# A minibinder on the strands and loops of a Halomonas protein

The binder covers a surface formed by several strands of the target and the loops beside them. This surface offers backbone groups for hydrogen bonding, along with a mix of nonpolar and charged side chains. The target is a metallo-beta-lactamase domain-containing protein from Halomonas, and the binder is an 86-residue minibinder. All structures and binding effects here are inferred by computation rather than observed.

Target sequence: MVIAGDNDRPELLAQACAGAQVLVHEATYTEAMAEKAGEVGHSYGKQVAAFAEQVTLPNLVLTHFSPRYPLISHISPSIEDIRKEAQSVYSGTLYMARDFGEYSLDKAGHFSELAGE

Starting binder sequence: GPVEVAKVDPDDLGYDTLVRTIVLPRKMSKKRLALIKKKGIDVTNIPPGKMYYVYEVRDADKPNDPKSRRTIVFPARPPDDDDDDQ

This is the structural model for those sequences.
Amino acid sequence: MVIAGDNDRPELLAQACAGAQVLVHEATYTEAMAEKAGEVGHSYGKQVAAFAEQVTLPNLVLTHFSPRYPLISHISPSIEDIRKEAQSVYSGTLYMARDFGEYSLDKAGHFSELAGE
Amino acid sequence: GPVEVAKVDPDDLGYDTLVRTIVLPRKMSKKRLALIKKKGIDVTNIPPGKMYYVYEVRDADKPNDPKSRRTIVFPARPPDDDDDDQ
Repeated sequence: MVIAGDNDRPELLAQACAGAQVLVHEATYTEAMAEKAGEVGHSYGKQVAAFAEQVTLPNLVLTHFSPRYPLISHISPSIEDIRKEAQSVYSGTLYMARDFGEYSLDKAGHFSELAGE
Repeated sequence: GPVEVAKVDPDDLGYDTLVRTIVLPRKMSKKRLALIKKKGIDVTNIPPGKMYYVYEVRDADKPNDPKSRRTIVFPARPPDDDDDDQ
């Protein structure tokens, strides 16, 4: 599992992610906010997901969503828009991080999100 | 600037891992702090006044043993207009 702090250039993680099972990365914005993301040193979800696809990561955990995006999916834009954009370019298993969300990574390389909320 | 990176590798640690994700706000309510403590997460050594990504790593065979717990803490830039606090 590779865990990154603030980052506006996911490609910098290519070597760290080689052979990794999971990346945990911020996805603060939608693609519509791509210029803003770069200006403040953050990433948008589709950007991170495209990187994860390119390096063949089996699992991607996105976190650090801007408070401008509510959880309620019938309000646009929402966190669901970040998820949809990321999923559109990523064939692996995508997780949207939840508050106190918990994950298992075993020595066999199996990764899963534990049941919770 | 350089990207902060941590690795959680069960083979290097010698055990299967549980990883819990927490975001600490700049201003933490009493209710939020009580919930974090109820979950068994120790944040007392994290300086207040900044936002943080916090990852708690535990041994899956000893999930309730405080000695098995490790915390990865990265400072987080607040999204949007909160950047002015820097």

At the start, the binder's first strand pairs with target M1 and I3, and its second runs along target F100 to L105. Its first helix covers target F100, while a loop near its C-terminus reaches target D6, H42 and H64.

## The second strand and the loops

Is the design with V19N and A76L going to bind the target worse? Yes, it is predicted to bind far worse. In the second strand, binder V19 rests against target M1 and pairs its backbone with target Y103, whereas N19 only grazes target Y103, S104 and L114. Binder P10 and D16 also lose contacts with target K107. In the C-terminal loop, L76 sits more firmly against target H64 than alanine does.

Giving up the strand contacts for so little in return is a plausible cause, although the two substitutions are not tested separately. Neither is kept.

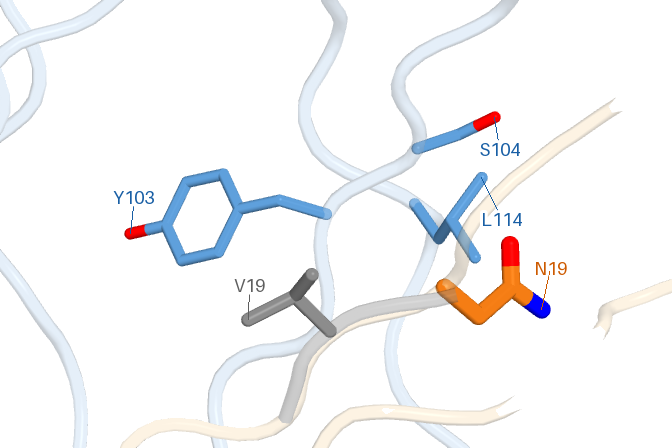
V19N is shown near target Y103, S104 and L114, with the old binder laid onto the new pose, the old side chain gray, the new one orange and target residues blue. Only one of the repeated predictions is pictured each time, with dashes for its possible hydrogen bonds; the text goes by what most predictions agree on, which may be fewer bonds.

Would the K62N design bind more weakly than the best design so far, or more strongly? Probably neither, as the two are predicted to be roughly equal. Neither lysine nor asparagine makes a lasting target contact from this binder loop, which may be why removing the charge matters little. Binder R77 picks up contact with target V40, but the starting design stays.

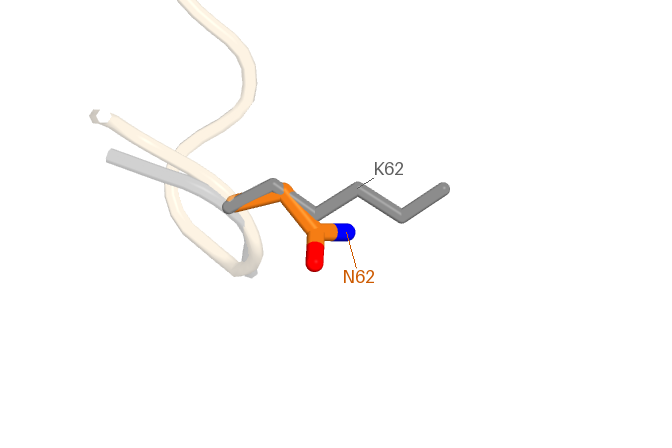
K62N is shown with no target residue close enough to draw.

Do L35V and R77H together strengthen binding? No, predicted binding stays about the same. In the first helix, the smaller V35 still touches target F100. In the C-terminal loop, H77 keeps the backbone hydrogen bonds to target D6, H42 and H64, and trades arginine's hydrogen bond to the backbone of target V40 for one to target D6. Both positions seem to keep their main roles, and the pair is not carried forward.

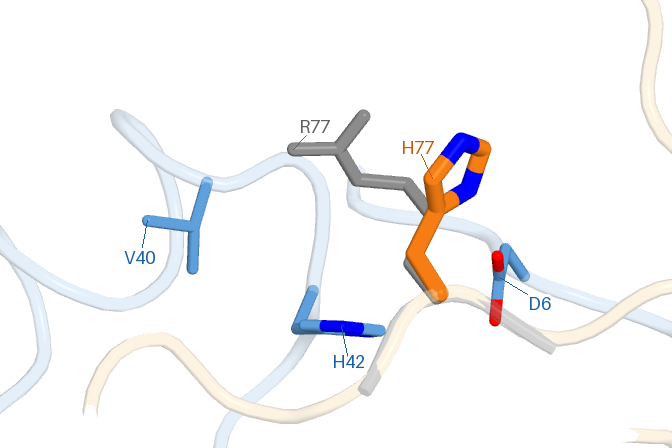
R77H is shown with target D6, V40 and H42.

Is the design with V19K and D80L going to bind worse? No, it is expected to bind about equally. Like asparagine, lysine at binder position 19 loses the contact with target M1 and the pairing with target Y103. However, its long, positively charged side chain forms a salt bridge with target E102 and lies against target L114. In the C-terminal loop, L80 exchanges a backbone hydrogen bond to target Y29 for nonpolar contact with target V40.

These gains, with a new salt bridge from binder D16 to target K107, may offset the losses. The starting design remains the best so far.

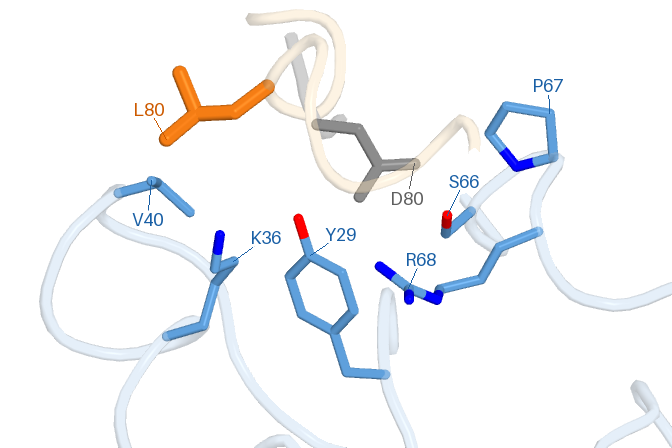
D80L is shown with target Y29, K36, V40, S66, P67 and R68.

Would the R77D design bind more weakly or more strongly? Probably neither, since the prediction is about level. Aspartate puts a negative charge close to target D6, which is ordinarily unfavorable, yet the backbone hydrogen bonds to target D6, H42 and H64 persist. Together with the histidine design, this suggests that binder position 77 works mostly through its backbone. Arginine stays.

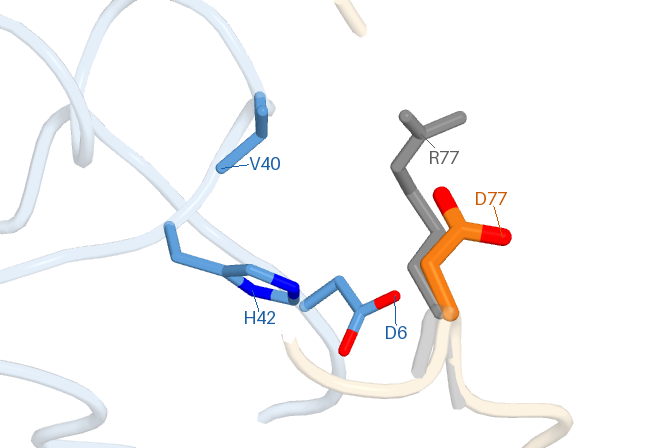
R77D is shown with target D6, V40 and H42.

Do L24E and D82Y strengthen binding? Yes, the pair strengthens predicted binding. Both binder positions lie in loops and have no stable target contact beforehand. Afterwards, E24 just brushes target H64, and Y82 still has no steady partner. The clearer change is at binder V23, which now lies against target A97 and R98 and makes a backbone hydrogen bond to target D99. Meanwhile, binder R20 loses contact with target E102, and binder R77 its hydrogen bond to target H64.

The benefit may come indirectly, from the end of the second strand settling onto the target, but neither substitution can be credited alone. Both are carried forward in the best design so far.

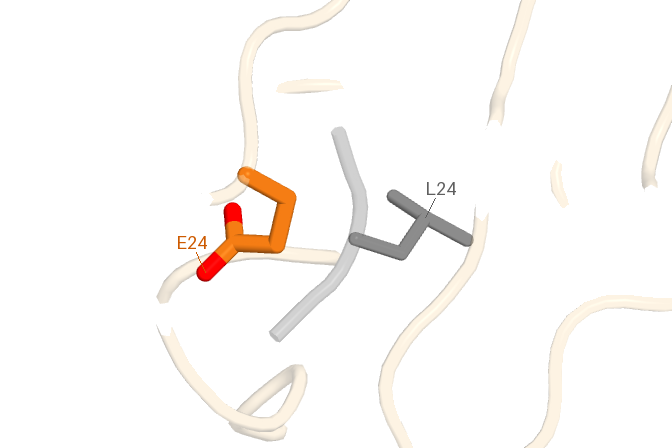
L24E is shown with the old binder laid onto the new pose and no target residue near enough to draw.

## The N-terminal segment and the end of the second strand

Is the design with V3K and K7M going to bind worse? Yes, it is predicted to be worse. In the binder's N-terminal loop, V3 rests on target N7, while K3 only skims target D6. In the first strand, M7 keeps lysine's contact with target A16 and adds target V2. Binder G1 and P2 gain contacts too, but binder P79 loses a backbone hydrogen bond to target Y29. This mixture of gains and losses does not clearly explain the decline, and both substitutions are dropped.

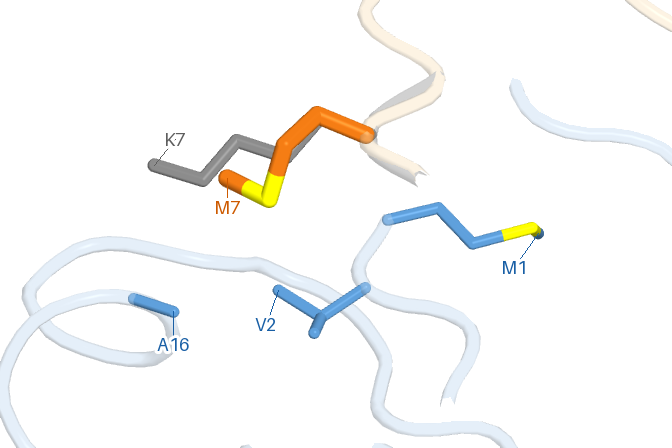
K7M is shown with target M1, V2 and A16.

Would the design with V23F and I36F bind more weakly than the best design so far, or more strongly? More weakly, according to the prediction. At the end of the second strand, F23 keeps valine's contacts with target D99 but leaves target A97 and R98 for target H64 and F65. In the helix, F36 touches target F100, as isoleucine does. The bulky rings may fit less well than the branched side chains, though either could be responsible. Neither is kept.

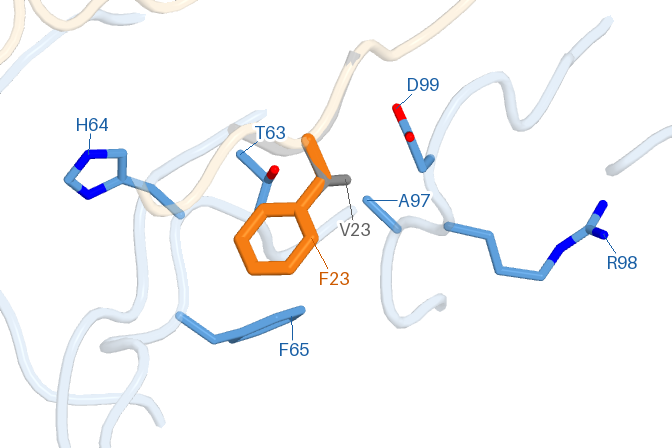
V23F is shown with target T63, H64, F65, A97, R98 and D99.

Does A6W strengthen binding? No, predicted binding gets far weaker. In the first strand, tryptophan keeps alanine's backbone pairing with target I3 and adds side-chain contact with it. Binder K7 and D9 gain or rearrange contacts, while binder D16 loses its contact with target D106 and its hydrogen bond to target K107.

The local contacts do not account for so large a drop. One possibility is that making room for the large ring disturbs how the binder sits. Alanine stays.

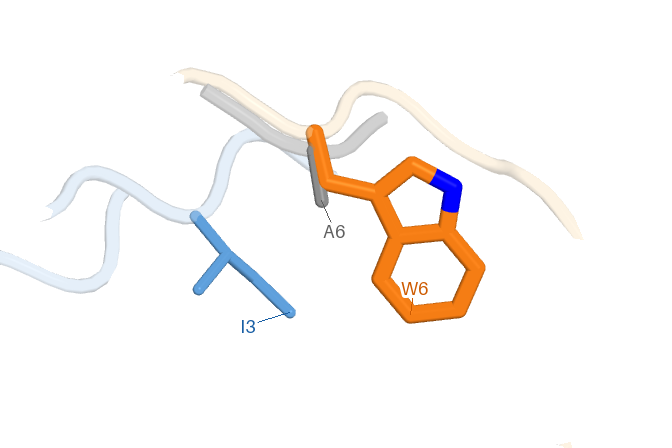
A6W is shown beside target I3.

## The C-terminal loop and the middle of the second strand

Is the D80H design going to bind worse? No, it is modelled as about equal. In the best design so far, binder D80 forms a salt bridge with target R68. Histidine gives this up and leans on target V40, while binder P79 loses contact with target H64. The loop appears able to exchange partners at little cost, and aspartate is retained.

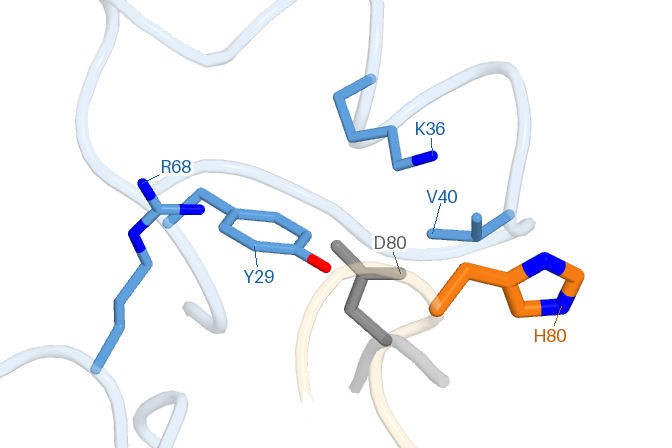
D80H is shown with target Y29, K36, V40 and R68.

Would the design with V19H and F74I bind more weakly or more strongly? Weaker binding is expected. Binder H19 lies against target S104 and L114, losing valine's contact with target M1 and its pairing with target Y103. In the fourth strand, binder F74 covers target I3, A4 and G5, whereas the smaller isoleucine hardly reaches target I3 and G5.

Histidine makes no salt bridge like the one lysine makes at this position, and the aromatic contact at position 74 is gone. Either substitution or both could explain the result, and neither is kept.

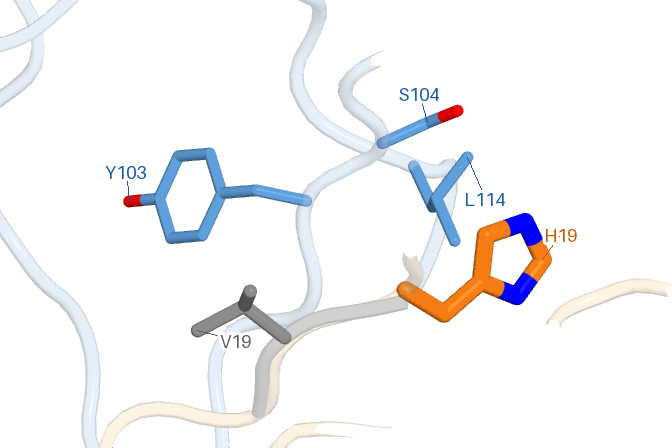
V19H is shown with target Y103, S104 and L114, with the old binder laid onto the new pose.

Does R20L strengthen binding? Yes, binding is predicted to be stronger. Binder R20 lies against target F100, but L20 contacts target M1 and Y103 and pairs its backbone with that tyrosine, taking over the role of binder V19.

The second strand's pairing is now offset by one residue from the start. Binder L18 replaces T17 opposite target L105, and binder I22 replaces T21 opposite target F100 and G101. Binder D16 also gains backbone pairing and a salt bridge with target K107. Leucine plausibly favors this alignment because it suits the nonpolar surface of target M1 and Y103 better than a charged arginine would. R20L joins L24E and D82Y in the best design so far.

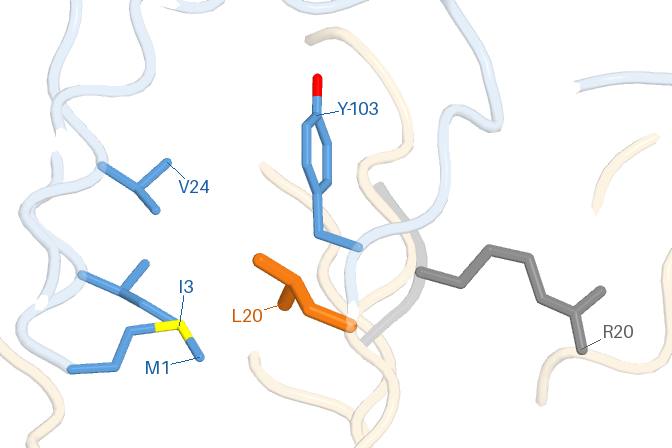
R20L is shown with target M1, I3, V24 and Y103, with the old binder laid onto the new pose.

Is the D80N design going to bind worse? No, its computed binding is about equal. Binder D80 now touches target K36 and V40 and forms a salt bridge with that lysine. Asparagine, similar in size but neutral, touches both and makes a backbone hydrogen bond to target K36 instead. As with leucine and histidine, the charge here seems dispensable. The substitution is not adopted.

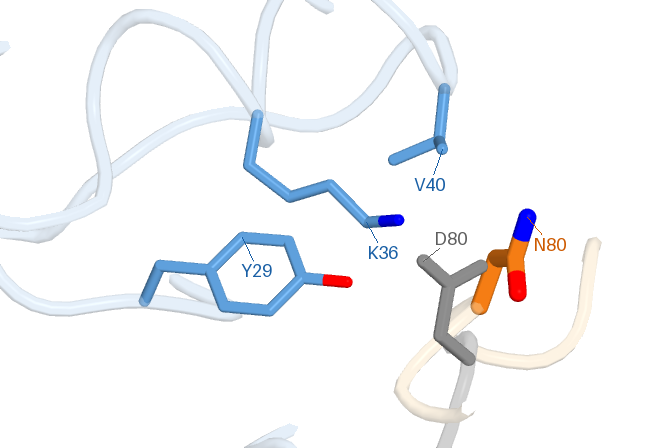
D80N is shown with target Y29, K36 and V40.

## The first strand and the outer loops

Would the V8G design bind more weakly or more strongly? Probably neither, as the predictions are roughly equal. At this first-strand position, glycine keeps valine's backbone pairing with target M1, suggesting that the side chain adds little. Binder K7 regains contact with target A16, and the best design so far is unchanged.

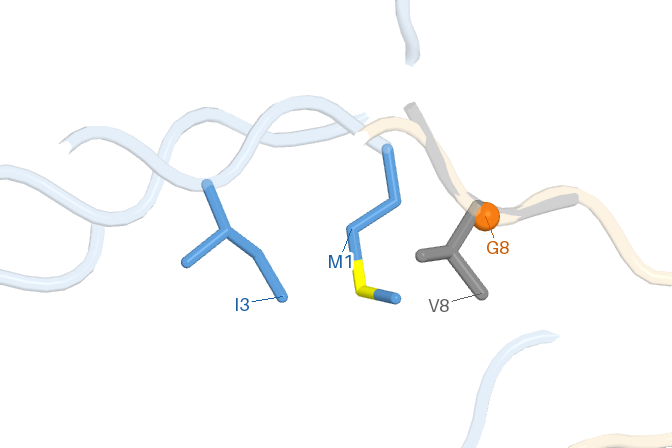
V8G is shown with target M1 and I3.

Does E4S strengthen binding? No, modelled binding stays about the same. In the binder's N-terminal loop, glutamate and serine both make a backbone hydrogen bond with target G5. That bond needs neither a charge nor a long side chain, which probably explains the tolerance. Glutamate stays.

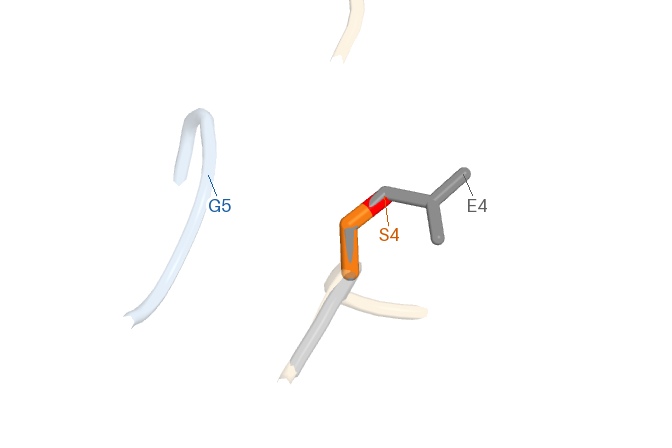
E4S is shown beside target G5.

Is the design with Y15F and Q86K going to bind worse? No, it is predicted to bind about equally. Binder loop residue 15 only grazes target K107, with or without its hydroxyl. At the binder's C-terminus, glutamine brushes target P67 and lysine finds no lasting partner. Both seem too peripheral for these substitutions to matter, and neither is kept.

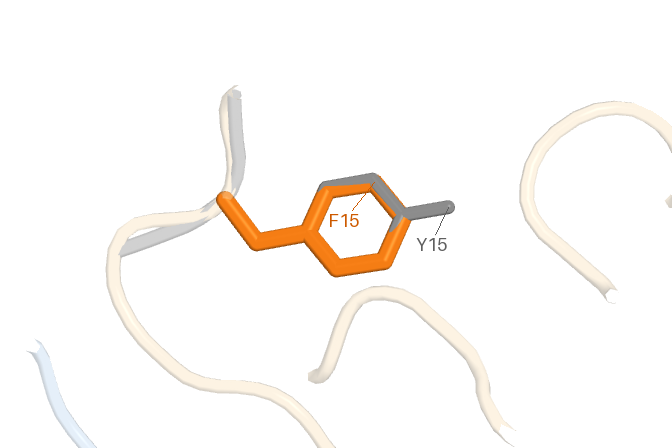
Y15F is shown with no target residue close enough to draw.

## The whole interface

The best design overall carries R20L, L24E and D82Y. It is predicted to bind far better than the starting design, and its interface is modelled with confidence.

Final binder sequence: GPVEVAKVDPDDLGYDTLVLTIVEPRKMSKKRLALIKKKGIDVTNIPPGKMYYVYEVRDADKPNDPKSRRTIVFPARPPDDYDDDQ

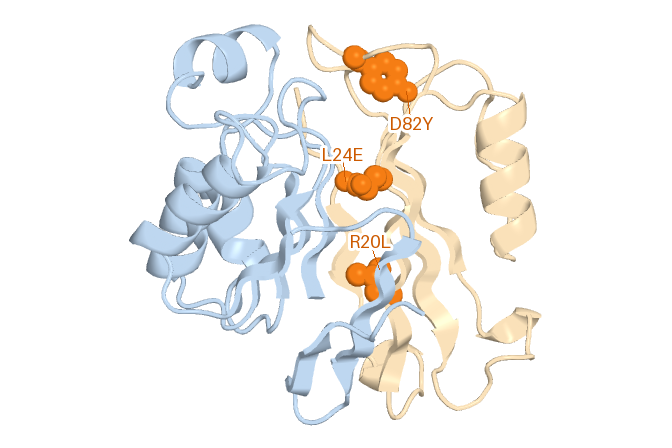
The final complex is shown with the target pale blue, the binder pale orange and the side chains that differ from the start as orange spheres.

The predictions favor a binder that pairs its backbone with two stretches of this target. Binder positions 4, 6 and 8 meet target G5, I3 and M1, while positions 16, 18, 20 and 22 follow target K107 back to F100. They favor a nonpolar side chain facing target M1 and Y103, supplied here by L20, and a small residue at binder position 6. E24 and Y82 are supported only as a pair.

Around these strands, the best design keeps binder L35, I36 and I41 against target F100, and aromatic Y53, Y55 and F74 over target I3 to D6. Binder R26, R32 and R58 complement the acidic target D99 and E102. None of these is tested alone. Binder positions 4, 8 and 77 tolerate the side chains tried while their backbone bonds persist, and position 80 does not need its charge.

The predictions argue against tryptophan at binder position 6, paired phenylalanines at 23 and 36, and V3K with K7M. They also disfavor giving up nonpolar strand contacts, such as those of binder V19 and F74 in the starting design, without gaining something comparable in return.